Researcher: The target is dynein light chain from Sarcocystidae: MSLAKPVVRQADMDPAEVDFFINEATQALEICSTEQAVATYLKQQIQKRAEGAGGSTAWHVIVGRNFASNLTHETDHYLYFYIGQTGFLVWRTP

The starting nanobody, numbered sequentially, is: QVQLVESGGGLVQAGGSLRLSCAASGITSSIVWNGWYRQAPGKERELVAGIEVGSGNTYYADSVKGRFTISRDNAKNTVYLQMNSLKPEDTAVYYCAALVGYRGLYYYWGQGTQVTVSS

The two are predicted to dock like this:
């Protein structure tokens, strides 16, 4: 994967919102050196945007290479994607 | 900037075949990747197959490997999904997607075409 393009694997999310998460995750990978730092940075950006819009701040982020999940999320607030070999799972709860 | 129109959906019996088409229009020279997604009621939209523009490298979800084939006609800016050996669990709305690489990376989505596989 020469350009590390983001590939959505699963989504329950407004199409307009998908681009936000993908671009923030791309930026996180550029500036952070560990998966923990990437997850922290991404969650901070998501929460900052959510607070500015008056929305919920109960967002959760997993960053890693190979994982499975089974979770309950709010409708329209779930995105699972890869950038290169790095997987990203973001979701919101009440 | 990019519009995607799916066609080819319908009702088909298990074991049958369908061919989906997705025509892209607008500023299509920046499309770097195409995908087919599907969404059953109450479920997340999931990637079924993808293809890189240029290299032609493909991806398939495990659930469709060996049965579905993605291809692209670069001259027509059209991507296809050949679906063979269809099963009832393949029933979903199928969406075409394009990843555009111009001043960032952006997903564009079609409006979807229904595929219903009866037993």
């Amino acid at each position: 994967m020469s350009l590390a393009k983001p590939v959505v694997r699963q989504a329950d999310m407004d199409p307009a919102e998908v681009d936000f998460f993908i671009n923030e995750a791309t930026q996180a990978l550029e500036i952070c050196s560990t998966e923990q730092a990437v997850a922290t940075y991404l969650k901070q950006q998501i929460q900052k945007r959510a607070e500015g819009a008056g929305g919920s701040t109960a967002w959760h982020v997993i960053v890693g290479r190979n994982f499975a999940s089974n979770l309950t999320h709010e409708t329209d607030h779930y995105l699972y994607f890869y950038i290169g070999q790095t997987g990203f799972l973001v979701w919101r709860t009440p | 900037q990019v519009q995607l129109v799916e066609s080819g959906g319908g009702l088909v019996q298990a074991g049958g075949s369908l061919r989906l088409s997705c025509a892209a229009s607008g500023i299509t020279s920046s499309i770097v990747w195409n995908g087919w997604y599907r969404q059953a009621p109450g479920k997340e939209r999931e990637l079924v197959a993808g293809i890189e523009v240029g290299s032609g490298n493909t991806y398939y979800a495990d659930s469709v490997k060996g049965r579905f084939t993605i291809s692209r006609d670069n001259a027509k800016n059209t991507v296809y999904l050949q679906m063979n050996s269809l099963k009832p669990e393949d029933t979903a709305v199928y969406y075409c997607a394009a990843l555009v690489g111009y001043r960032g990376l952006y997903y564009y989505w079609g409006q979807g075409t229904q595929v219903t596989v009866s037993s």

Modeller: Every structure and outcome here is computed rather than measured.

Researcher: What do L99->A and Y107->T do in the binder's CDR3?

Modeller: They are predicted to be strongly deleterious. L99 rested against target K5 and P6. Y107 hydrogen-bonded to the backbone of target P6 and V8, packed against V8 and I22, and reached D19 with its own backbone. With both side chains shortened, no reliable complex emerges.

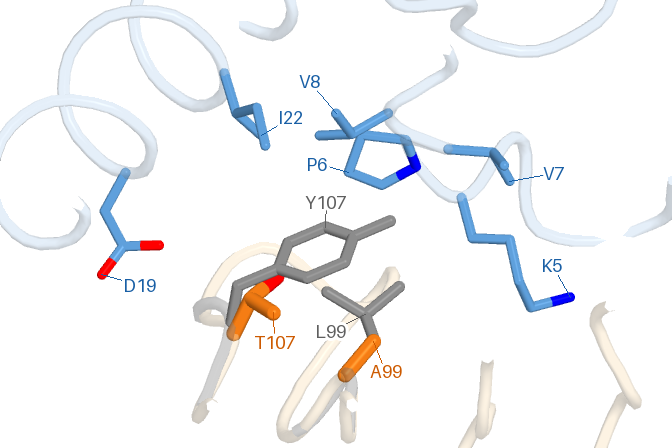
L99->A and Y107->T overlaid on the earlier pose near target K5, P6 and V8, with old side chains gray, new ones orange and target residues blue. Throughout, dashed lines are the polar contacts of just the one model drawn; some don't hold up in repeat predictions, and the text doesn't count them.

Researcher: And L99->E with Y107->G?

Modeller: This mutant scores far below the incumbent, still the starting design, and its placement is uncertain. Glutamate brings charge to a nonpolar contact, and glycine removes the ring; either could be responsible.

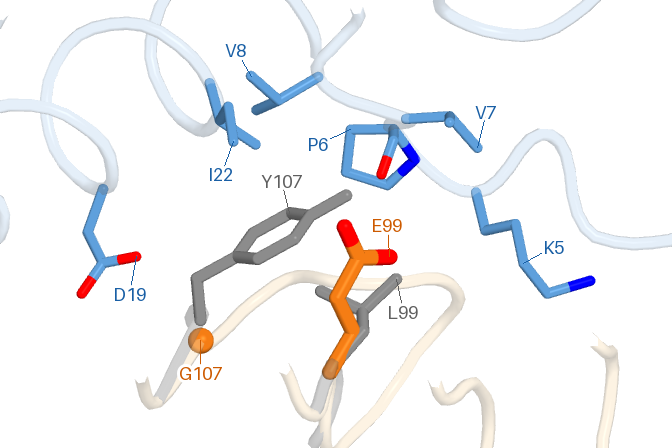
L99->E and Y107->G overlaid near target K5, P6 and V8.

Researcher: What about Y106->Q with Y107->K?

Modeller: They are predicted to diminish binding sharply. Y106 lay against target D19, and lysine seems a poor substitute for Y107 beside the nonpolar V8 and I22. No dependable pose shows the new contacts.

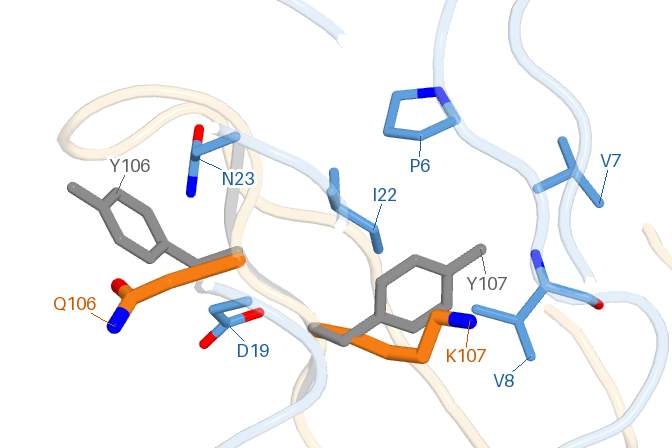
Y106->Q and Y107->K overlaid near target V8, D19 and I22.

Researcher: T28->I in CDR1, with Y107->F?

Modeller: The pair is predicted to be very harmful, leaving the docking unresolved. T28 had no consistent target contact. Phenylalanine keeps the ring but lacks the hydroxyl that bonded to the target's backbone, a plausible cause, though T28->I could contribute.

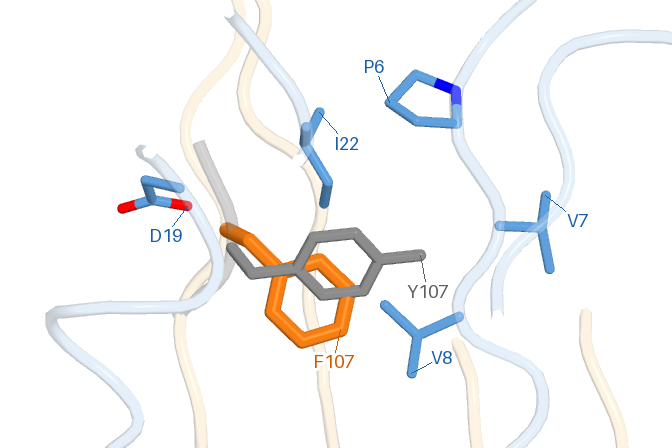
Y107->F overlaid near target P6 and V8.

Researcher: Y106->K with Y107->E?

Modeller: That scores far below the incumbent, without a trustworthy pose. Lysine might suit target D19, but glutamate would put a negative charge near that same acid and give up Y107's packing.

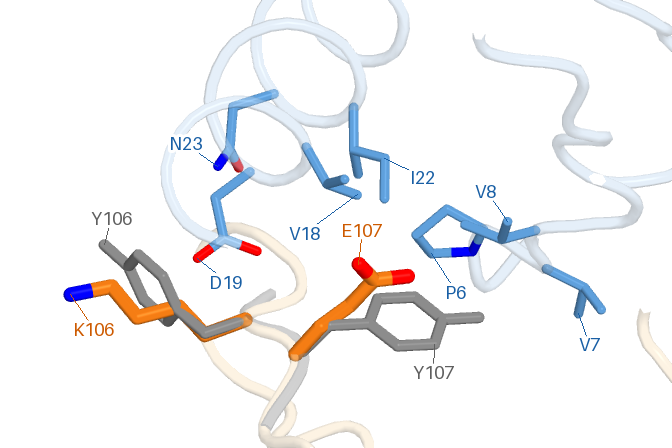
Y106->K and Y107->E overlaid near target V8, D19 and I22.

Researcher: Y106->R alone?

Modeller: It is predicted to be beneficial and becomes the incumbent. Arginine still lies against target D19, as tyrosine did, and adds a salt bridge to it. That charge pairing probably explains the gain.

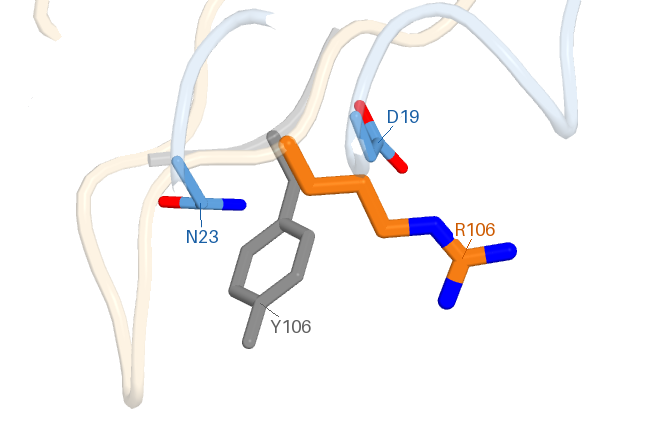
Y106->R beside target D19 and N23.

Researcher: With R106 carried forward, what of Y59->R in CDR2 and G101->L in CDR3?

Modeller: They are predicted to be highly deleterious, and the pose becomes unreliable. Y59 leaned on target R9, so arginine would bring positive charges together. G101 had no regular contact, although leucine could restrict the loop.

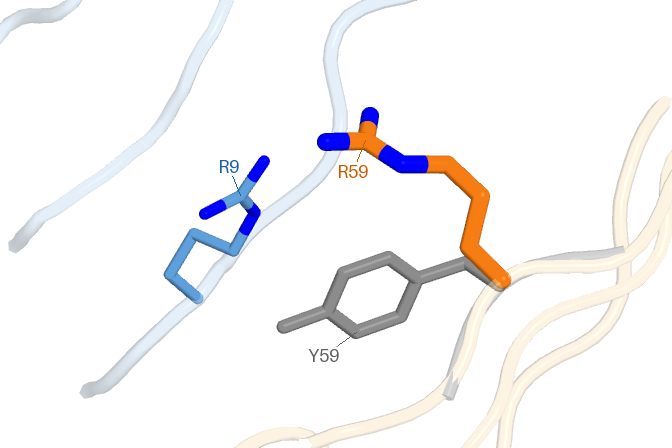
Y59->R overlaid near target R9.

Researcher: And Y59->R by itself?

Modeller: It too scores far below the incumbent, so G101->L isn't needed for the loss. No convincing complex remains; trading ring packing for repulsion from target R9 may be why.

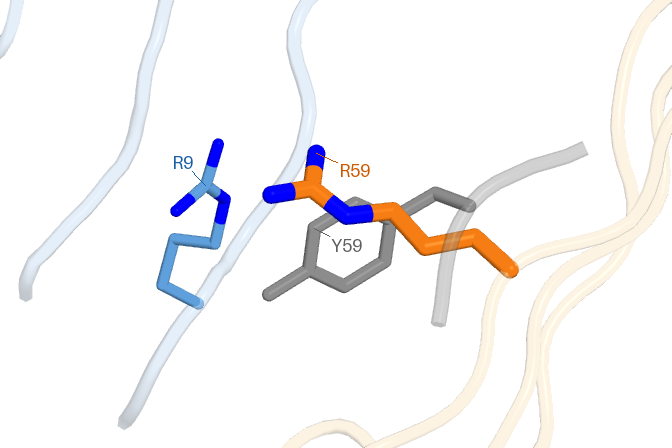
Y59->R beside target R9.

Researcher: G104->E with Y107->F?

Modeller: This mutant is predicted to diminish binding greatly, with no settled pose. G104 only grazed target N23, and glutamate adds bulk and charge there. Y107's hydroxyl is missing again, but the second edit prevents a firm attribution.

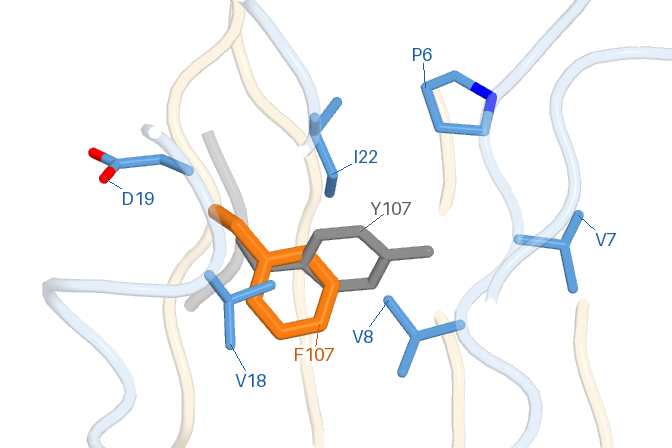
Y107->F beside target P6, V8 and I22.

Researcher: R106->K with Y107->T?

Modeller: Together they are predicted to be very harmful, and the binder's position is unclear. Lysine could still pair with target D19, so I suspect threonine, which seems too short to replace Y107's hydrogen bonds and packing.

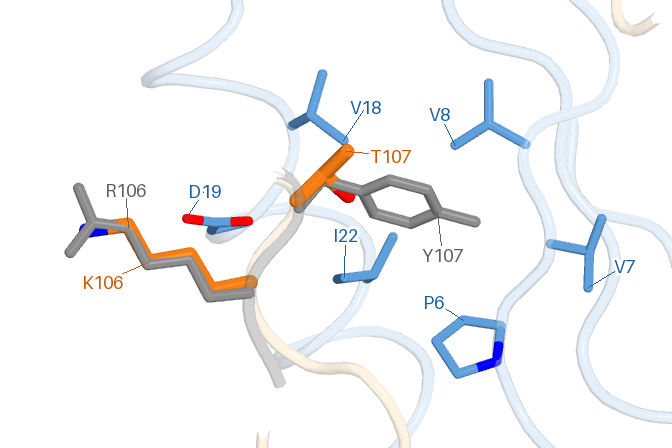
R106->K and Y107->T overlaid near target V8, D19 and I22.

Researcher: Y59->D with L99->N?

Modeller: They score far below the incumbent. Aspartate might attract target R9, but it sacrifices the ring, while asparagine makes the contact with target K5 and P6 polar. No credible pose separates those effects.

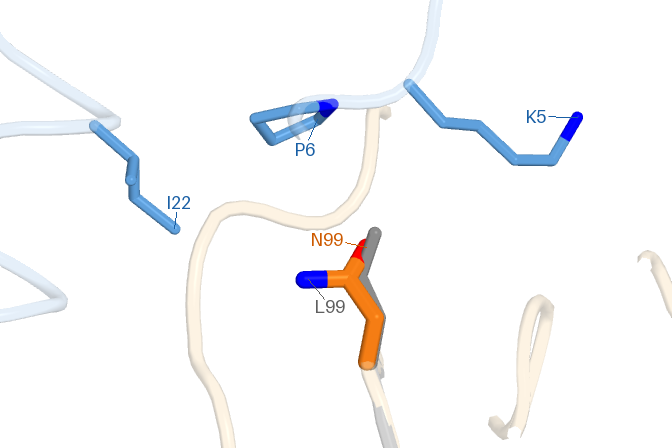
L99->N overlaid near target K5, P6 and I22.

Researcher: What does L99->A do alone?

Modeller: It is predicted to be strongly deleterious, with no reliable docking. Alanine is also nonpolar, so leucine's size and shape against target K5 and P6 appear to matter.

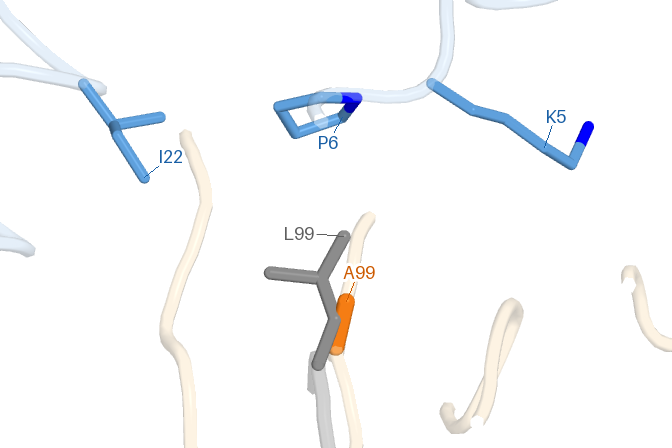
L99->A beside target K5, P6 and I22.

Researcher: E52->G, in CDR2?

Modeller: That is predicted to diminish binding sharply, and the pose becomes uncertain. E52 had no persistent target contact, so the contacts don't explain it. Glycine might loosen the loop.

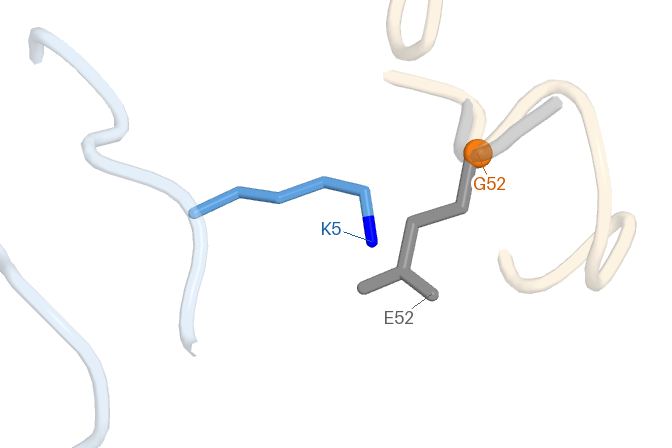
E52->G overlaid near target K5.

Researcher: L99->I with G104->S?

Modeller: The mutant scores far below the incumbent, without a dependable complex. Isoleucine branches nearer the backbone and may fit target K5 and P6 less well. Alternatively, the loop may need glycine's flexibility near target N23.

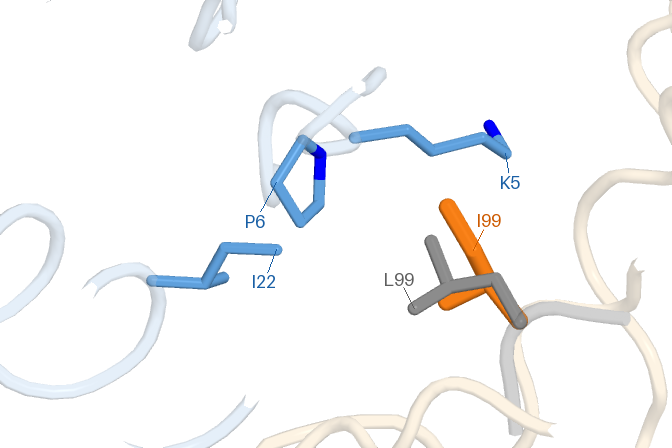
L99->I beside target K5, P6 and I22.

Researcher: L105->T with R106->N?

Modeller: They are predicted to be very harmful, though the binder still docks. L105 packed against target P6 and made a backbone hydrogen bond to N23; threonine touches P6 and I22 but loses that bond. N106 merely brushes target D19, without the salt bridge. Y107 gains packing against P6, apparently too little to compensate.

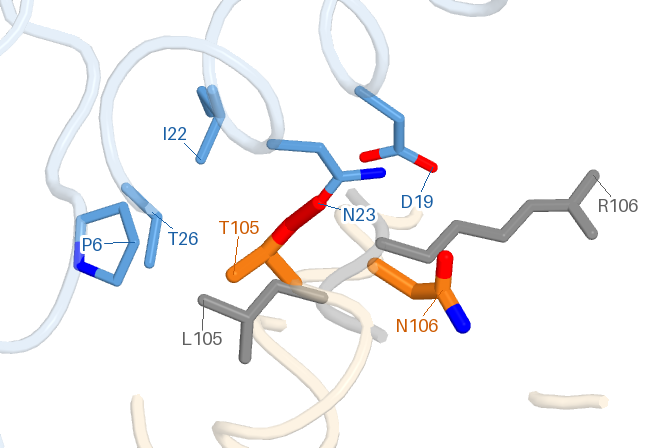
L105->T and R106->N beside target P6, D19, I22 and N23.

Researcher: Y59->W?

Modeller: It is predicted to be neutral, so the incumbent keeps Y59. Tryptophan lies against target R9 as tyrosine did, suggesting that either aromatic face serves.

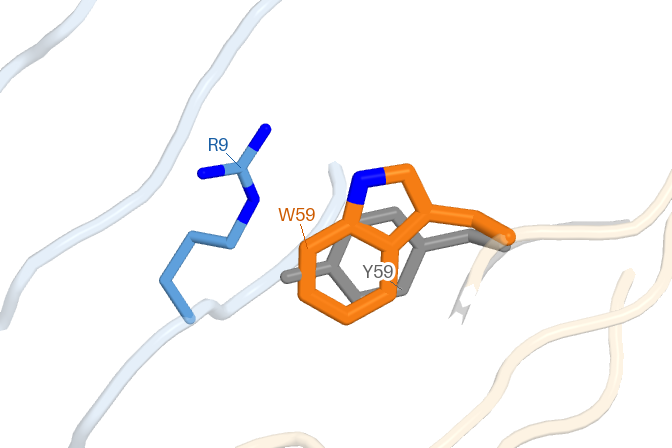
Y59->W beside target R9.

Researcher: Y59->R with L105->Y?

Modeller: This pair is predicted to boost binding and becomes the incumbent. Y105 keeps leucine's contact with target P6 and backbone bond to N23, and extends its packing to K5. R59 sits close to the like-charged target R9. Since Y59->R alone scored far lower, L105->Y makes the difference here, probably through broader packing. Whether it would do better still with Y59 is untested.

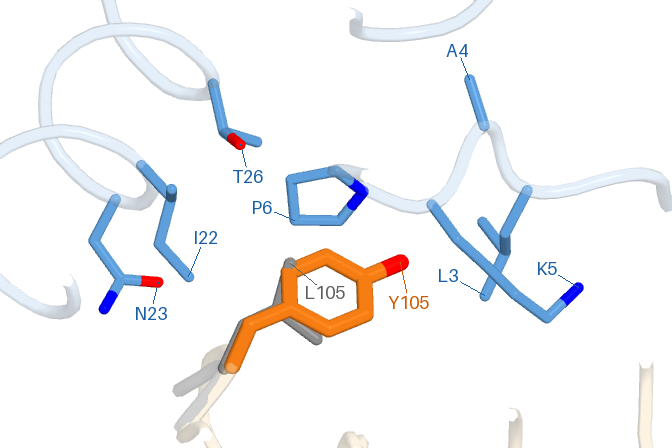
L105->Y beside target K5, P6 and N23.

Researcher: Which design is best overall?

Modeller: The one carrying Y59->R, L105->Y and Y106->R, which scores far above the start and has a confidently predicted interface: QVQLVESGGGLVQAGGSLRLSCAASGITSSIVWNGWYRQAPGKERELVAGIEVGSGNTRYADSVKGRFTISRDNAKNTVYLQMNSLKPEDTAVYYCAALVGYRGYRYYWGQGTQVTVSS

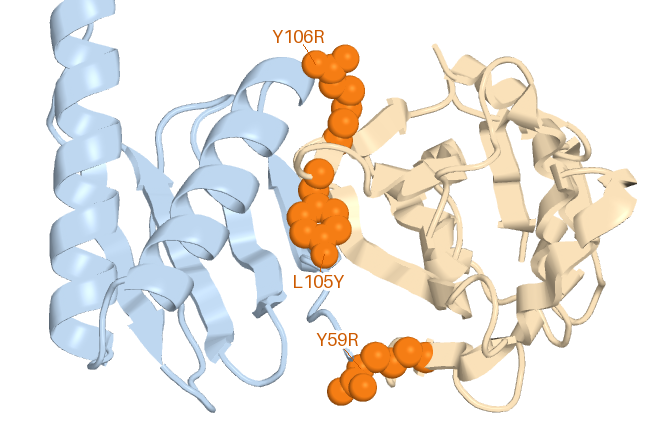
The final complex, with the target pale blue, the binder pale orange and side chains differing from the start as orange spheres.

Researcher: So what does this target want from a binder?

Modeller: The predictions favor a CDR3 that covers target K5, P6, V8 and I22 and offers D19 a positive charge. That means leucine at binder position 99, a larger side chain such as tyrosine at 105, arginine at 106, and tyrosine at 107 for both packing and hydrogen bonding. Every mutant replacing Y107 scored far lower, although each carried another edit.

The modelled interface also uses framework residues, untested by edits. Binder R45 and L47 pair backbones with target A11 and R9, Y37 hydrogen-bonds to the backbone of V8, E44 bonds to H73, and W109 rests on P15. In CDR1, V32 and W33 cover target K5 and V7.

Opposite target R9, either tyrosine or tryptophan serves at binder position 59; arginine was tolerated only alongside Y105. The predictions argue against shrinking L99, replacing Y107, or assuming that a residue without steady contacts, such as E52, is free to change.